# Antibody recognition of Trypanosoma 4a-hydroxytetrahydrobiopterin dehydratase

Target, 4a-hydroxytetrahydrobiopterin dehydratase (residues unprefixed): MFSSISPVVETMRRCVYYCMRPQPLSFPAISRALLKLPEWRVDGNNSGIIHREFTFKDFSDAIKFMNAVAVECEAAGHHPTWENKYNKVSVRLTTHDAGNRVTQKDIDLALKMNEAFERTLTNN

Starting antibody Fv (heavy chain H:, light chain L:, each numbered sequentially): VH: EVQLVESGGGLVQPGGSLRLSCSASGFTFDDYDMHWVRQVPGKGLVWISFTNPGGSETAYADSVRGRFIISRDNAKNTLYLEMNNLRGEDTAVYYCARVYHGFDDWGQGTLVTVSS VL: DIQLTQSPDSLAVSLGERATINCKSSQSLSNPSTGLILLNWYQQRPGQPPRLLIHWASKRASGVPDRFSGSGFGTDFTLTITSLQAEDVAIYYCQQSLEILSTFGQGTKLEIK

Here is the predicted structure of the unmutated complex.
Amino acid sequence: MFSSISPVVETMRRCVYYCMRPQPLSFPAISRALLKLPEWRVDGNNSGIIHREFTFKDFSDAIKFMNAVAVECEAAGHHPTWENKYNKVSVRLTTHDAGNRVTQKDIDLALKMNEAFERTLTNN
Amino acid sequence: EVQLVESGGGLVQPGGSLRLSCSASGFTFDDYDMHWVRQVPGKGLVWISFTNPGGSETAYADSVRGRFIISRDNAKNTLYLEMNNLRGEDTAVYYCARVYHGFDDWGQGTLVTVSS
Amino acid sequence: DIQLTQSPDSLAVSLGERATINCKSSQSLSNPSTGLILLNWYQQRPGQPPRLLIHWASKRASGVPDRFSGSGFGTDFTLTITSLQAEDVAIYYCQQSLEILSTFGQGTKLEIK
């Protein structure tokens, strides 16, 4: 049995847990969120992942995009699985501590990636 | 085993209030959207209300907006529906449902009868 | 609101035979940008709550027998029950989850002939 301060500690631990733990999205919620995220899709082999491939003019623009996104990743404390092949960047987003399911963190980062991509299009 | 158990239904006069509860077990309650769906005996299914895992987003069918309040207490693994200003047309079996792919799991329902 | 219309309203099918139930949506439930088709099927046996059979038009829910299958795209969807069993006597509903304001079809009553 926890001590007399246990109820306060339990309340504090529960608050931190809920405030810090990302909440998984249902597939209807994911579907609605993806309407605002052109080219992002639920992965055909793993429904806990959303993905997009970005294609750039050249390698330089792809790296510029990845550097811009890296800033957003650090600010959010949330990071993609991604791969660069020349002028392409393939991105997969999921939230491990939500049971490898899509959360709002994935949606928010995808939005930032689309914004960063649009900026690379307007540089020229 | 996922279990959802509704309670709080009963007979109430028009204009009255009831509060329904849905007790959840067998899954991580605060990871899932929760919905209420009702069914007039002998009729089809009608969606009523929704709340997200955190309880911060809600939505209502037009027929109940302003009269019904959905809420959840994740510490108690319980979903609620506060029903105010009840009308004869609110007579139905009320189901709670856990939503992930669709309405994946349903309770057995609780009957609300609004009659003078 | 997205309206769902089922056909037929009822049908009677002999044991071991095939039953086909259709659902038509007032607007497309297939969105290429999401990769999801948010049309689901439910079974409701007499005196029981609904049970999810099929999600995303064609994916069987856990524990649902192989004789149940779903298909469709856009606005037109089909639930097929092969080798009909006595326990399949129920009302079947389609449902869309594209919008938060979810809607159900009016139901199709399946009976044994």

All structures and binding outcomes were computed predictions, not measurements.

## H:Y100Q + L:T34R

In the starting design, the first reference, H:Tyr100 of CDR-H3 lay against Leu25, Ser26, Phe27 and Arg101, with a backbone hydrogen bond to Phe27. L:Thr34 of CDR-L1 contacted Leu34 and paired backbones with Val42. The candidate was a poorer predicted binder. It could not be placed reliably, perhaps because flexible polar side chains suited these partly hydrophobic sites badly.

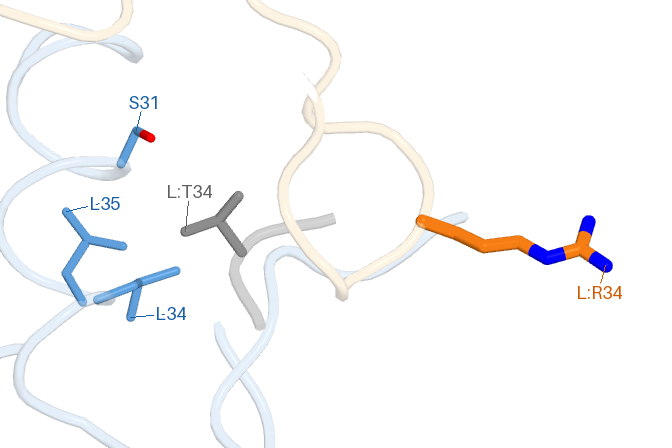
L:T34R overlaid on the reference pose near Ser31, Leu34 and Leu35, with the old side chain gray, the new one orange and target residues blue. Here and below, any dashes link polar atoms that lie close in one sampled model; the description keeps to bonds found in a majority of the models.

## H:H101Y + L:I100E

H:His101 rested against Phe27, and L:Ile100 of CDR-L3 against Arg32. The modelled interaction became stronger, and this candidate became the reference. H:Tyr101 kept the aromatic contact and added a hydrogen bond to Ser47, a plausible source of the gain. L:Glu100 only grazed Arg32, forming no salt bridge despite its complementary charge.

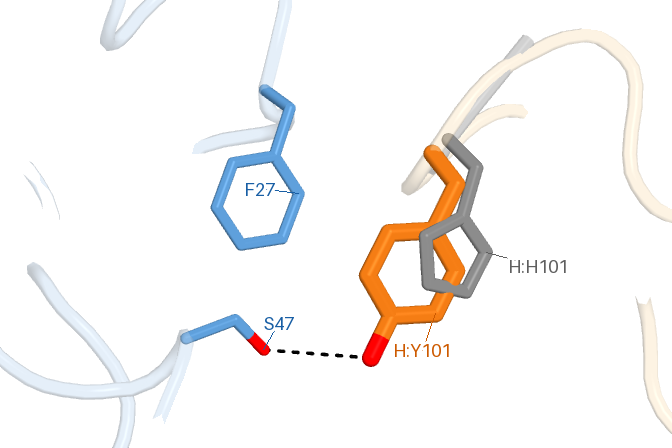
H:H101Y beside Phe27 and Ser47.

## H:D31S + H:Y101F

H:Asp31 of CDR-H1 formed salt bridges with Arg21 and Arg101 and touched Pro24, while H:Tyr101 engaged Phe27 and Ser47. These substitutions were predicted to destabilize the complex. H:Ser31 kept Pro24 and made a backbone hydrogen bond to Arg101, but the salt bridges vanished. H:Phe101 touched both former partners without a hydroxyl to bond with Ser47. Either polar loss could have mattered.

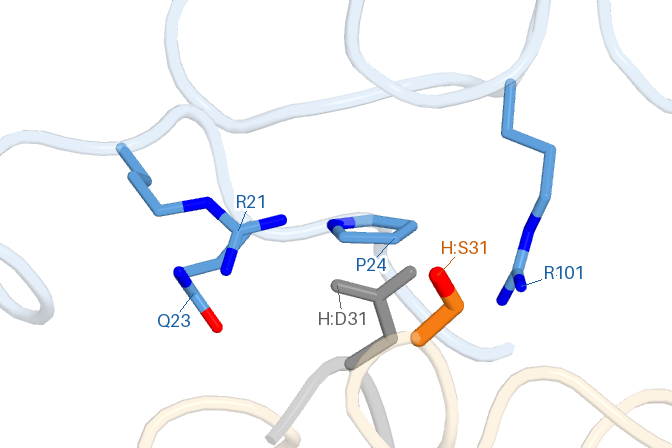
H:D31S among Arg21, Gln23, Pro24 and Arg101.

## H:D30S + H:Y101F + L:S97Y + L:E100D

H:Asp30 made a backbone hydrogen bond to Gln23, H:Tyr101 met Phe27 and Ser47, L:Ser97 lay against Pro28, and L:Glu100 skimmed Arg32. Predicted binding was far weaker. No dependable pose emerged. A tyrosine in place of the small serine may have crowded Pro28, but the simultaneous changes obscured the cause.

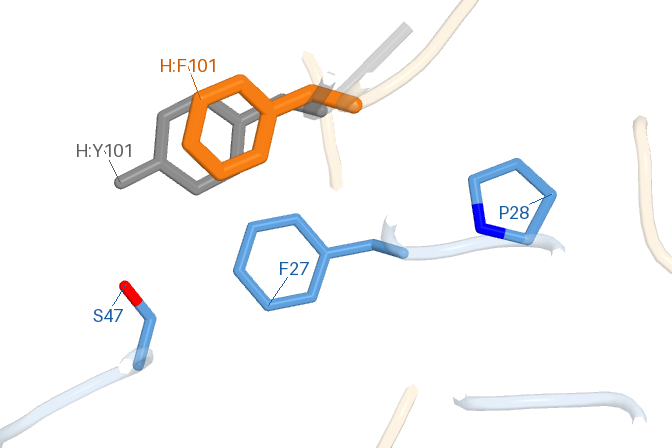
H:Y101F near Phe27, Pro28 and Ser47.

## H:Y101H + L:S33R

This candidate restored histidine where H:Tyr101 contacted Phe27 and Ser47, and replaced L:Ser33, which brushed Trp40 and Arg41. The modelled interaction weakened. H:His101 retained only Phe27, while L:Arg33 touched Leu35 and hydrogen-bonded to its backbone. The new bond apparently did not offset losing the tyrosine or bringing positive charge near Arg41.

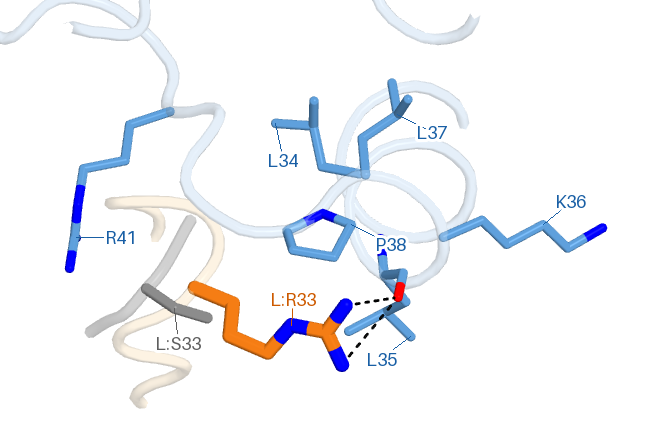
L:S33R beside the stretch from Leu34 to Pro38, and Arg41.

## H:D31E + H:G54Q + H:Y100L + L:W56Q

H:Asp31 paired with Arg21 and Arg101, and H:Gly54 of CDR-H2 grazed Gln23. H:Tyr100 covered Ser26, Phe27 and Arg101, while L:Trp56 of CDR-L2 lay against Phe27 and Ser47. The result was a much poorer predicted binder.

H:Glu31 lost the Arg101 salt bridge, H:Gln54 added little, and H:Asp30 lost its bond to Gln23. H:Leu100 kept the backbone bond and Arg101 but no longer packed against Ser26 or Phe27, and L:Gln56 kept only Phe27. Stripping aromatic surface from around Phe27 was probably costly.

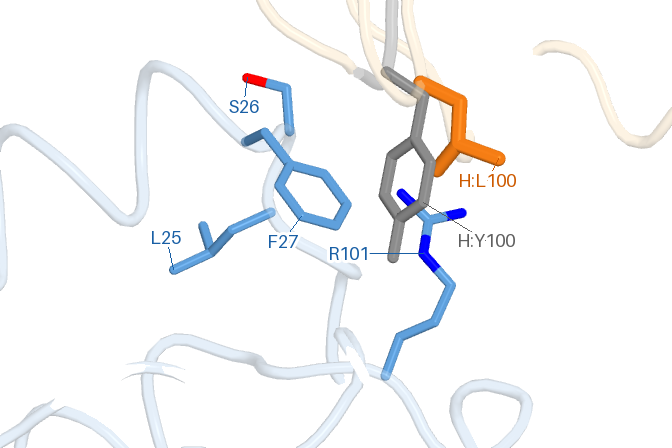
H:Y100L with Leu25, Ser26, Phe27 and Arg101.

## H:T28K + L:G35Y

H:Thr28 had no persistent target contact, and L:Gly35 made only glancing contact with Arg41. Together the substitutions were predicted to destabilize the complex. L:Tyr35 settled against Arg41, but H:Lys28 put a like charge near Arg21. The bonds from H:Asp30 to Gln23, H:Asp31 to Arg101 and L:Pro32 to Arg41 disappeared, suggesting that repulsion or added bulk had disturbed both loops.

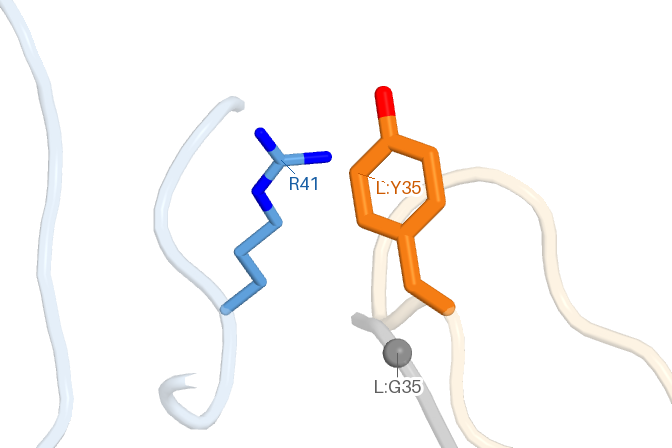
L:G35Y beside Arg41.

## H:G54L + L:L38Y

H:Gly54 lay at the fringe of Gln23, and L:Leu38 of CDR-L1 rested on Ser31. The modelled interaction became much weaker. The antibody found no well-defined position, possibly because one of the enlarged residues did not fit.

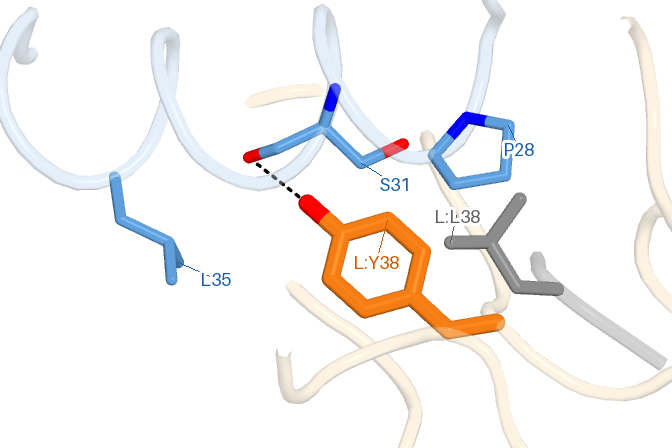
L:L38Y near Pro28, Ser31 and Leu35.

## H:Y32I + H:G54L

H:Tyr32 hydrogen-bonded to Arg101, and H:Gly54, lightly touching Gln23, was again replaced. Predicted binding was essentially unchanged. H:Ile32 made no lasting contact and H:Asp30 lost its bond to Gln23, but H:Leu54 packed against that glutamine, perhaps compensating. The reference was retained. Since leucine was tolerated here, L:L38Y was the likelier problem in the preceding candidate.

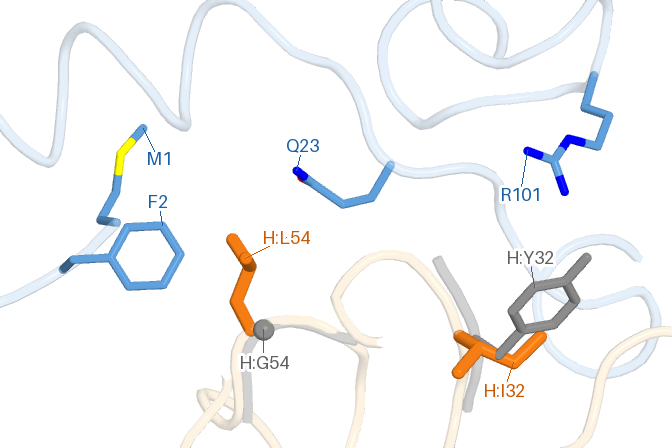
H:G54L and H:Y32I with Met1, Phe2, Gln23 and Arg101.

## H:Y100Q + L:S97R

H:Tyr100 spanned Ser26, Phe27 and Arg101, and L:Ser97 adjoined Pro28. This pair was predicted to destabilize the complex severely. As before with H:Gln100, the pose was uncertain. Loss of the ring was a likely contributor, and a long arginine beside Pro28 may have compounded it.

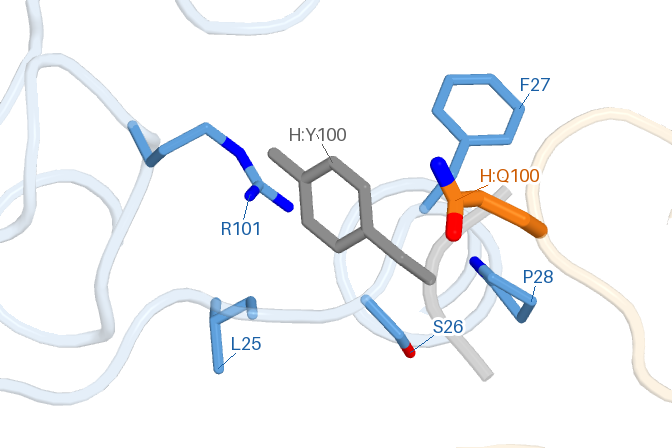
H:Y100Q beside the stretch from Leu25 to Pro28, and Arg101.

## H:D33E + L:P32Q

H:Asp33 hydrogen-bonded to Ser26, and L:Pro32 made a backbone hydrogen bond to Arg41. The candidate was a better predicted binder and became the reference. Both bonds survived, and the longer H:Glu33 also packed against Ser26. That closer fit may have helped, as may freeing the light-chain backbone from the proline ring.

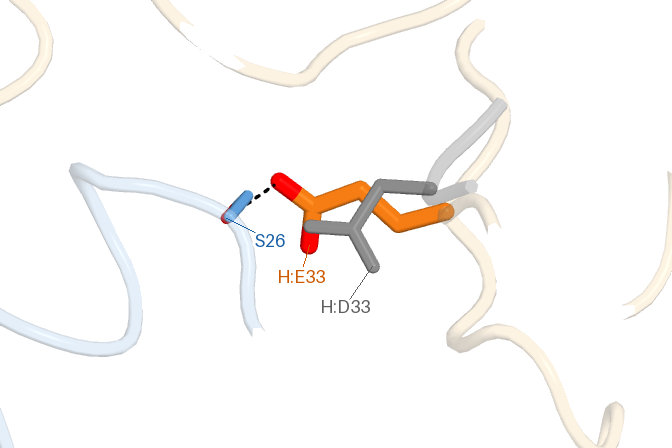
H:D33E beside Ser26.

## L:Q32P + L:E99L

L:Gln32, bonded through its backbone to Arg41, reverted to proline, while L:Glu99, at the edge of Arg32, became leucine. The modelled interaction grew weaker. The contacts were unchanged and did not explain why, though proline's rigidity or the loss of negative charge near Arg32 could have contributed.

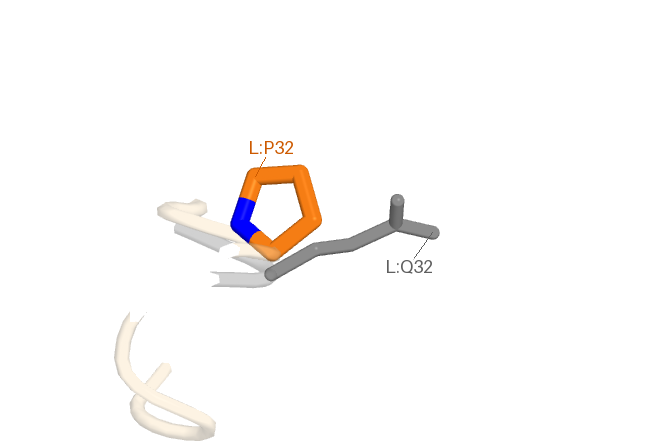
L:Q32P, with no target residue close enough to be drawn.

## H:V99Y + L:S97N

H:Val99 of CDR-H3 lightly touched Ser26 and Pro28, and L:Ser97 also met Pro28. Predicted binding fell sharply. H:Tyr99 pressed against both target residues, and L:Asn97 kept Pro28.

Elsewhere, H:Tyr32 gained contact with Arg101, and H:Tyr101 regained its Ser47 bond, which had lapsed in the reference. However, H:Asp30 lost Gln23, H:Tyr100 lost Leu25, and L:Leu38 lost Ser31. Extra bulk around Pro28 seemed to have shifted the surrounding fit.

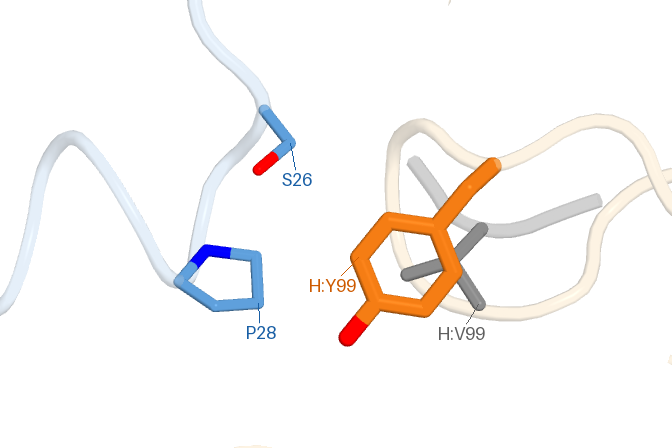
H:V99Y against Ser26 and Pro28.

## H:D30S + L:T34Q

H:Asp30 held Gln23 through a backbone hydrogen bond, and L:Thr34 contacted Leu34 while pairing with the Val42 backbone. This was a poorer predicted binder. Yet those contacts all persisted, and L:Gln34 also touched Arg41 and bonded to the backbones of Leu34, Leu37 and Trp40. The cost of burying a polar amide, or the loss of an acid facing a basic region, may have outweighed these additions.

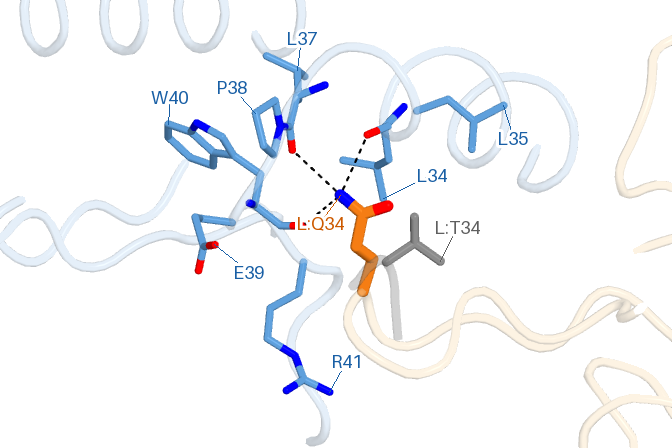
L:T34Q with Leu34, Leu35 and the stretch from Leu37 to Arg41.

## L:Q32Y + L:L98V

L:Gln32 made its backbone bond to Arg41, and L:Leu98 skimmed Ser31 and Arg32. The modelled interaction stayed about the same, so the reference stood. L:Tyr32 preserved the bond, L:Val98 brushed only Arg32, and L:Leu38 gained contact with Pro28. Backbone bonding and marginal contact plausibly left both positions fairly tolerant.

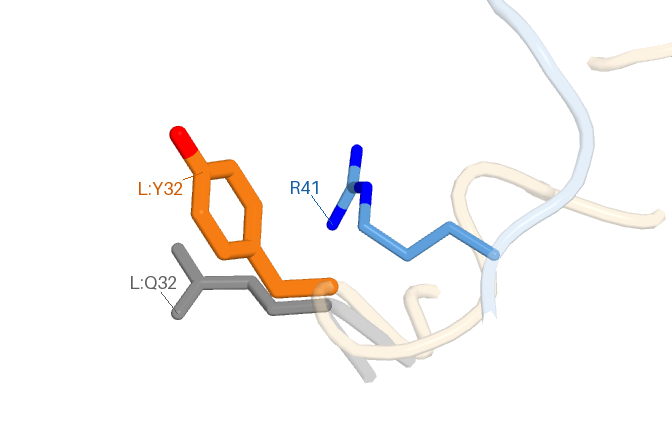
L:Q32Y near Arg41.

## L:N31S + L:T34I + L:S97D + L:E100I

L:Asn31 grazed Leu35, L:Thr34 engaged Leu34 and Val42, L:Ser97 touched Pro28, and L:Glu100 lay loosely by Arg32. The combination was predicted to stabilize the complex and became the reference.

L:Ile34 kept the Val42 backbone bond and packed against Ser31 as well as Leu34. L:Asp97 retained Pro28, the restored L:Ile100 rested against Arg32, and L:Ser31 had no steady partner. H:Tyr32 and H:Tyr100 lost Arg101, and L:Leu36 lost Ser31. Better nonpolar packing on the target's helix was a plausible explanation, though no substitution was tested alone.

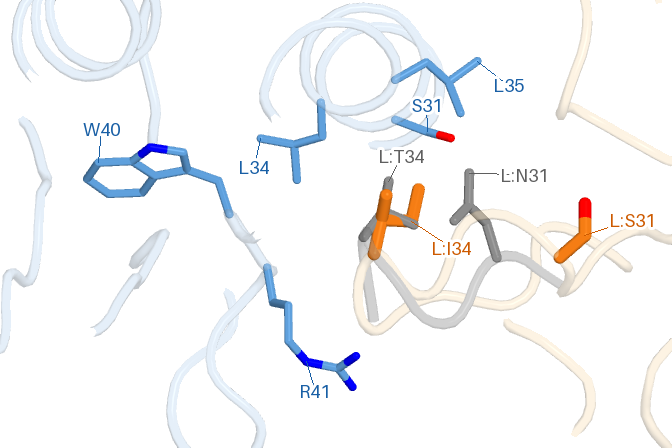
L:T34I and L:N31S near Ser31, Leu34, Leu35, Trp40 and Arg41.

## H:D30N + H:D31F + H:Y101D + L:L98M

H:Asp30 bonded to Gln23, H:Asp31 met Arg21 and Pro24, H:Tyr101 lay against Phe27, and L:Leu98 brushed Ser31 and Arg32. The candidate was a far poorer predicted binder. Its placement was unreliable, probably reflecting the loss of the acid that paired with Arg21 and the exchange of a ring for a charge beside Phe27.

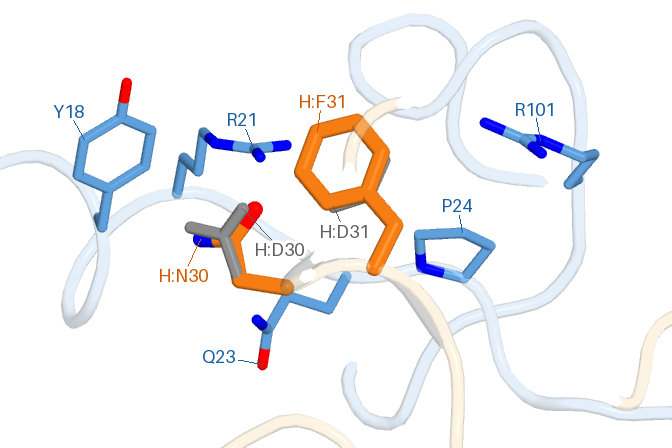
H:D31F and H:D30N overlaid on the reference pose near Tyr18, Arg21, Gln23, Pro24 and Arg101.

## What the predictions favored

The best design carried H:D33E + H:H101Y + L:N31S + L:P32Q + L:T34I + L:S97D. It had a confidently modelled interface and was a far better predicted binder than the start.

Final sequence: VH: EVQLVESGGGLVQPGGSLRLSCSASGFTFDDYEMHWVRQVPGKGLVWISFTNPGGSETAYADSVRGRFIISRDNAKNTLYLEMNNLRGEDTAVYYCARVYYGFDDWGQGTLVTVSS VL: DIQLTQSPDSLAVSLGERATINCKSSQSLSSQSIGLILLNWYQQRPGQPPRLLIHWASKRASGVPDRFSGSGFGTDFTLTITSLQAEDVAIYYCQQDLEILSTFGQGTKLEIK

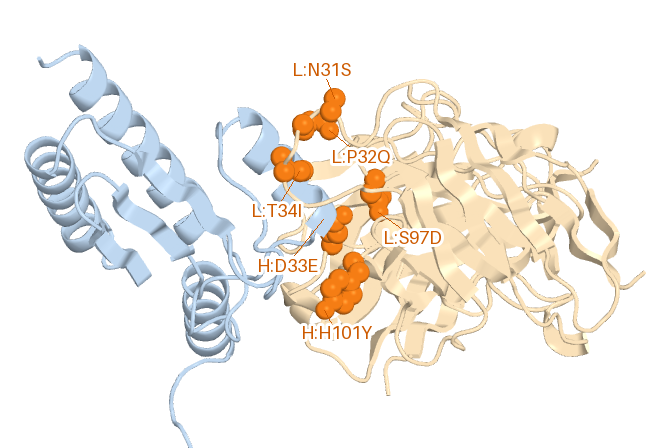
The whole final complex, with the target pale blue, the antibody pale orange and side chains that differ from the start as orange spheres.

The predictions favored aromatic residues around Phe27: H:Tyr100, H:Tyr101 and L:Trp56, assisted by L:Leu36. The tyrosine's hydrogen bond to Ser47 was absent from the final model, so ring contact appeared the more constant feature. Backbone pairing of H:Tyr100 with Phe27 and L:Ile34 with Val42 ran through the successive references.

Acids suited H:Asp31, opposite Arg21, and H:Glu33, at Ser26. The helix bearing Ser31, Arg32 and Leu34 was best met by aliphatic side chains at L:Ile34, L:Leu38 and L:Ile100, and Pro28 by compact ones at H:Val99 and L:Asp97.

The predictions disfavored candidates that removed rings near Phe27, crowded Pro28, introduced lysine or arginine, or placed a long polar side chain at L:34. These preferences were inferred from combined substitutions, and additional contacts alone did not ensure stronger predicted binding.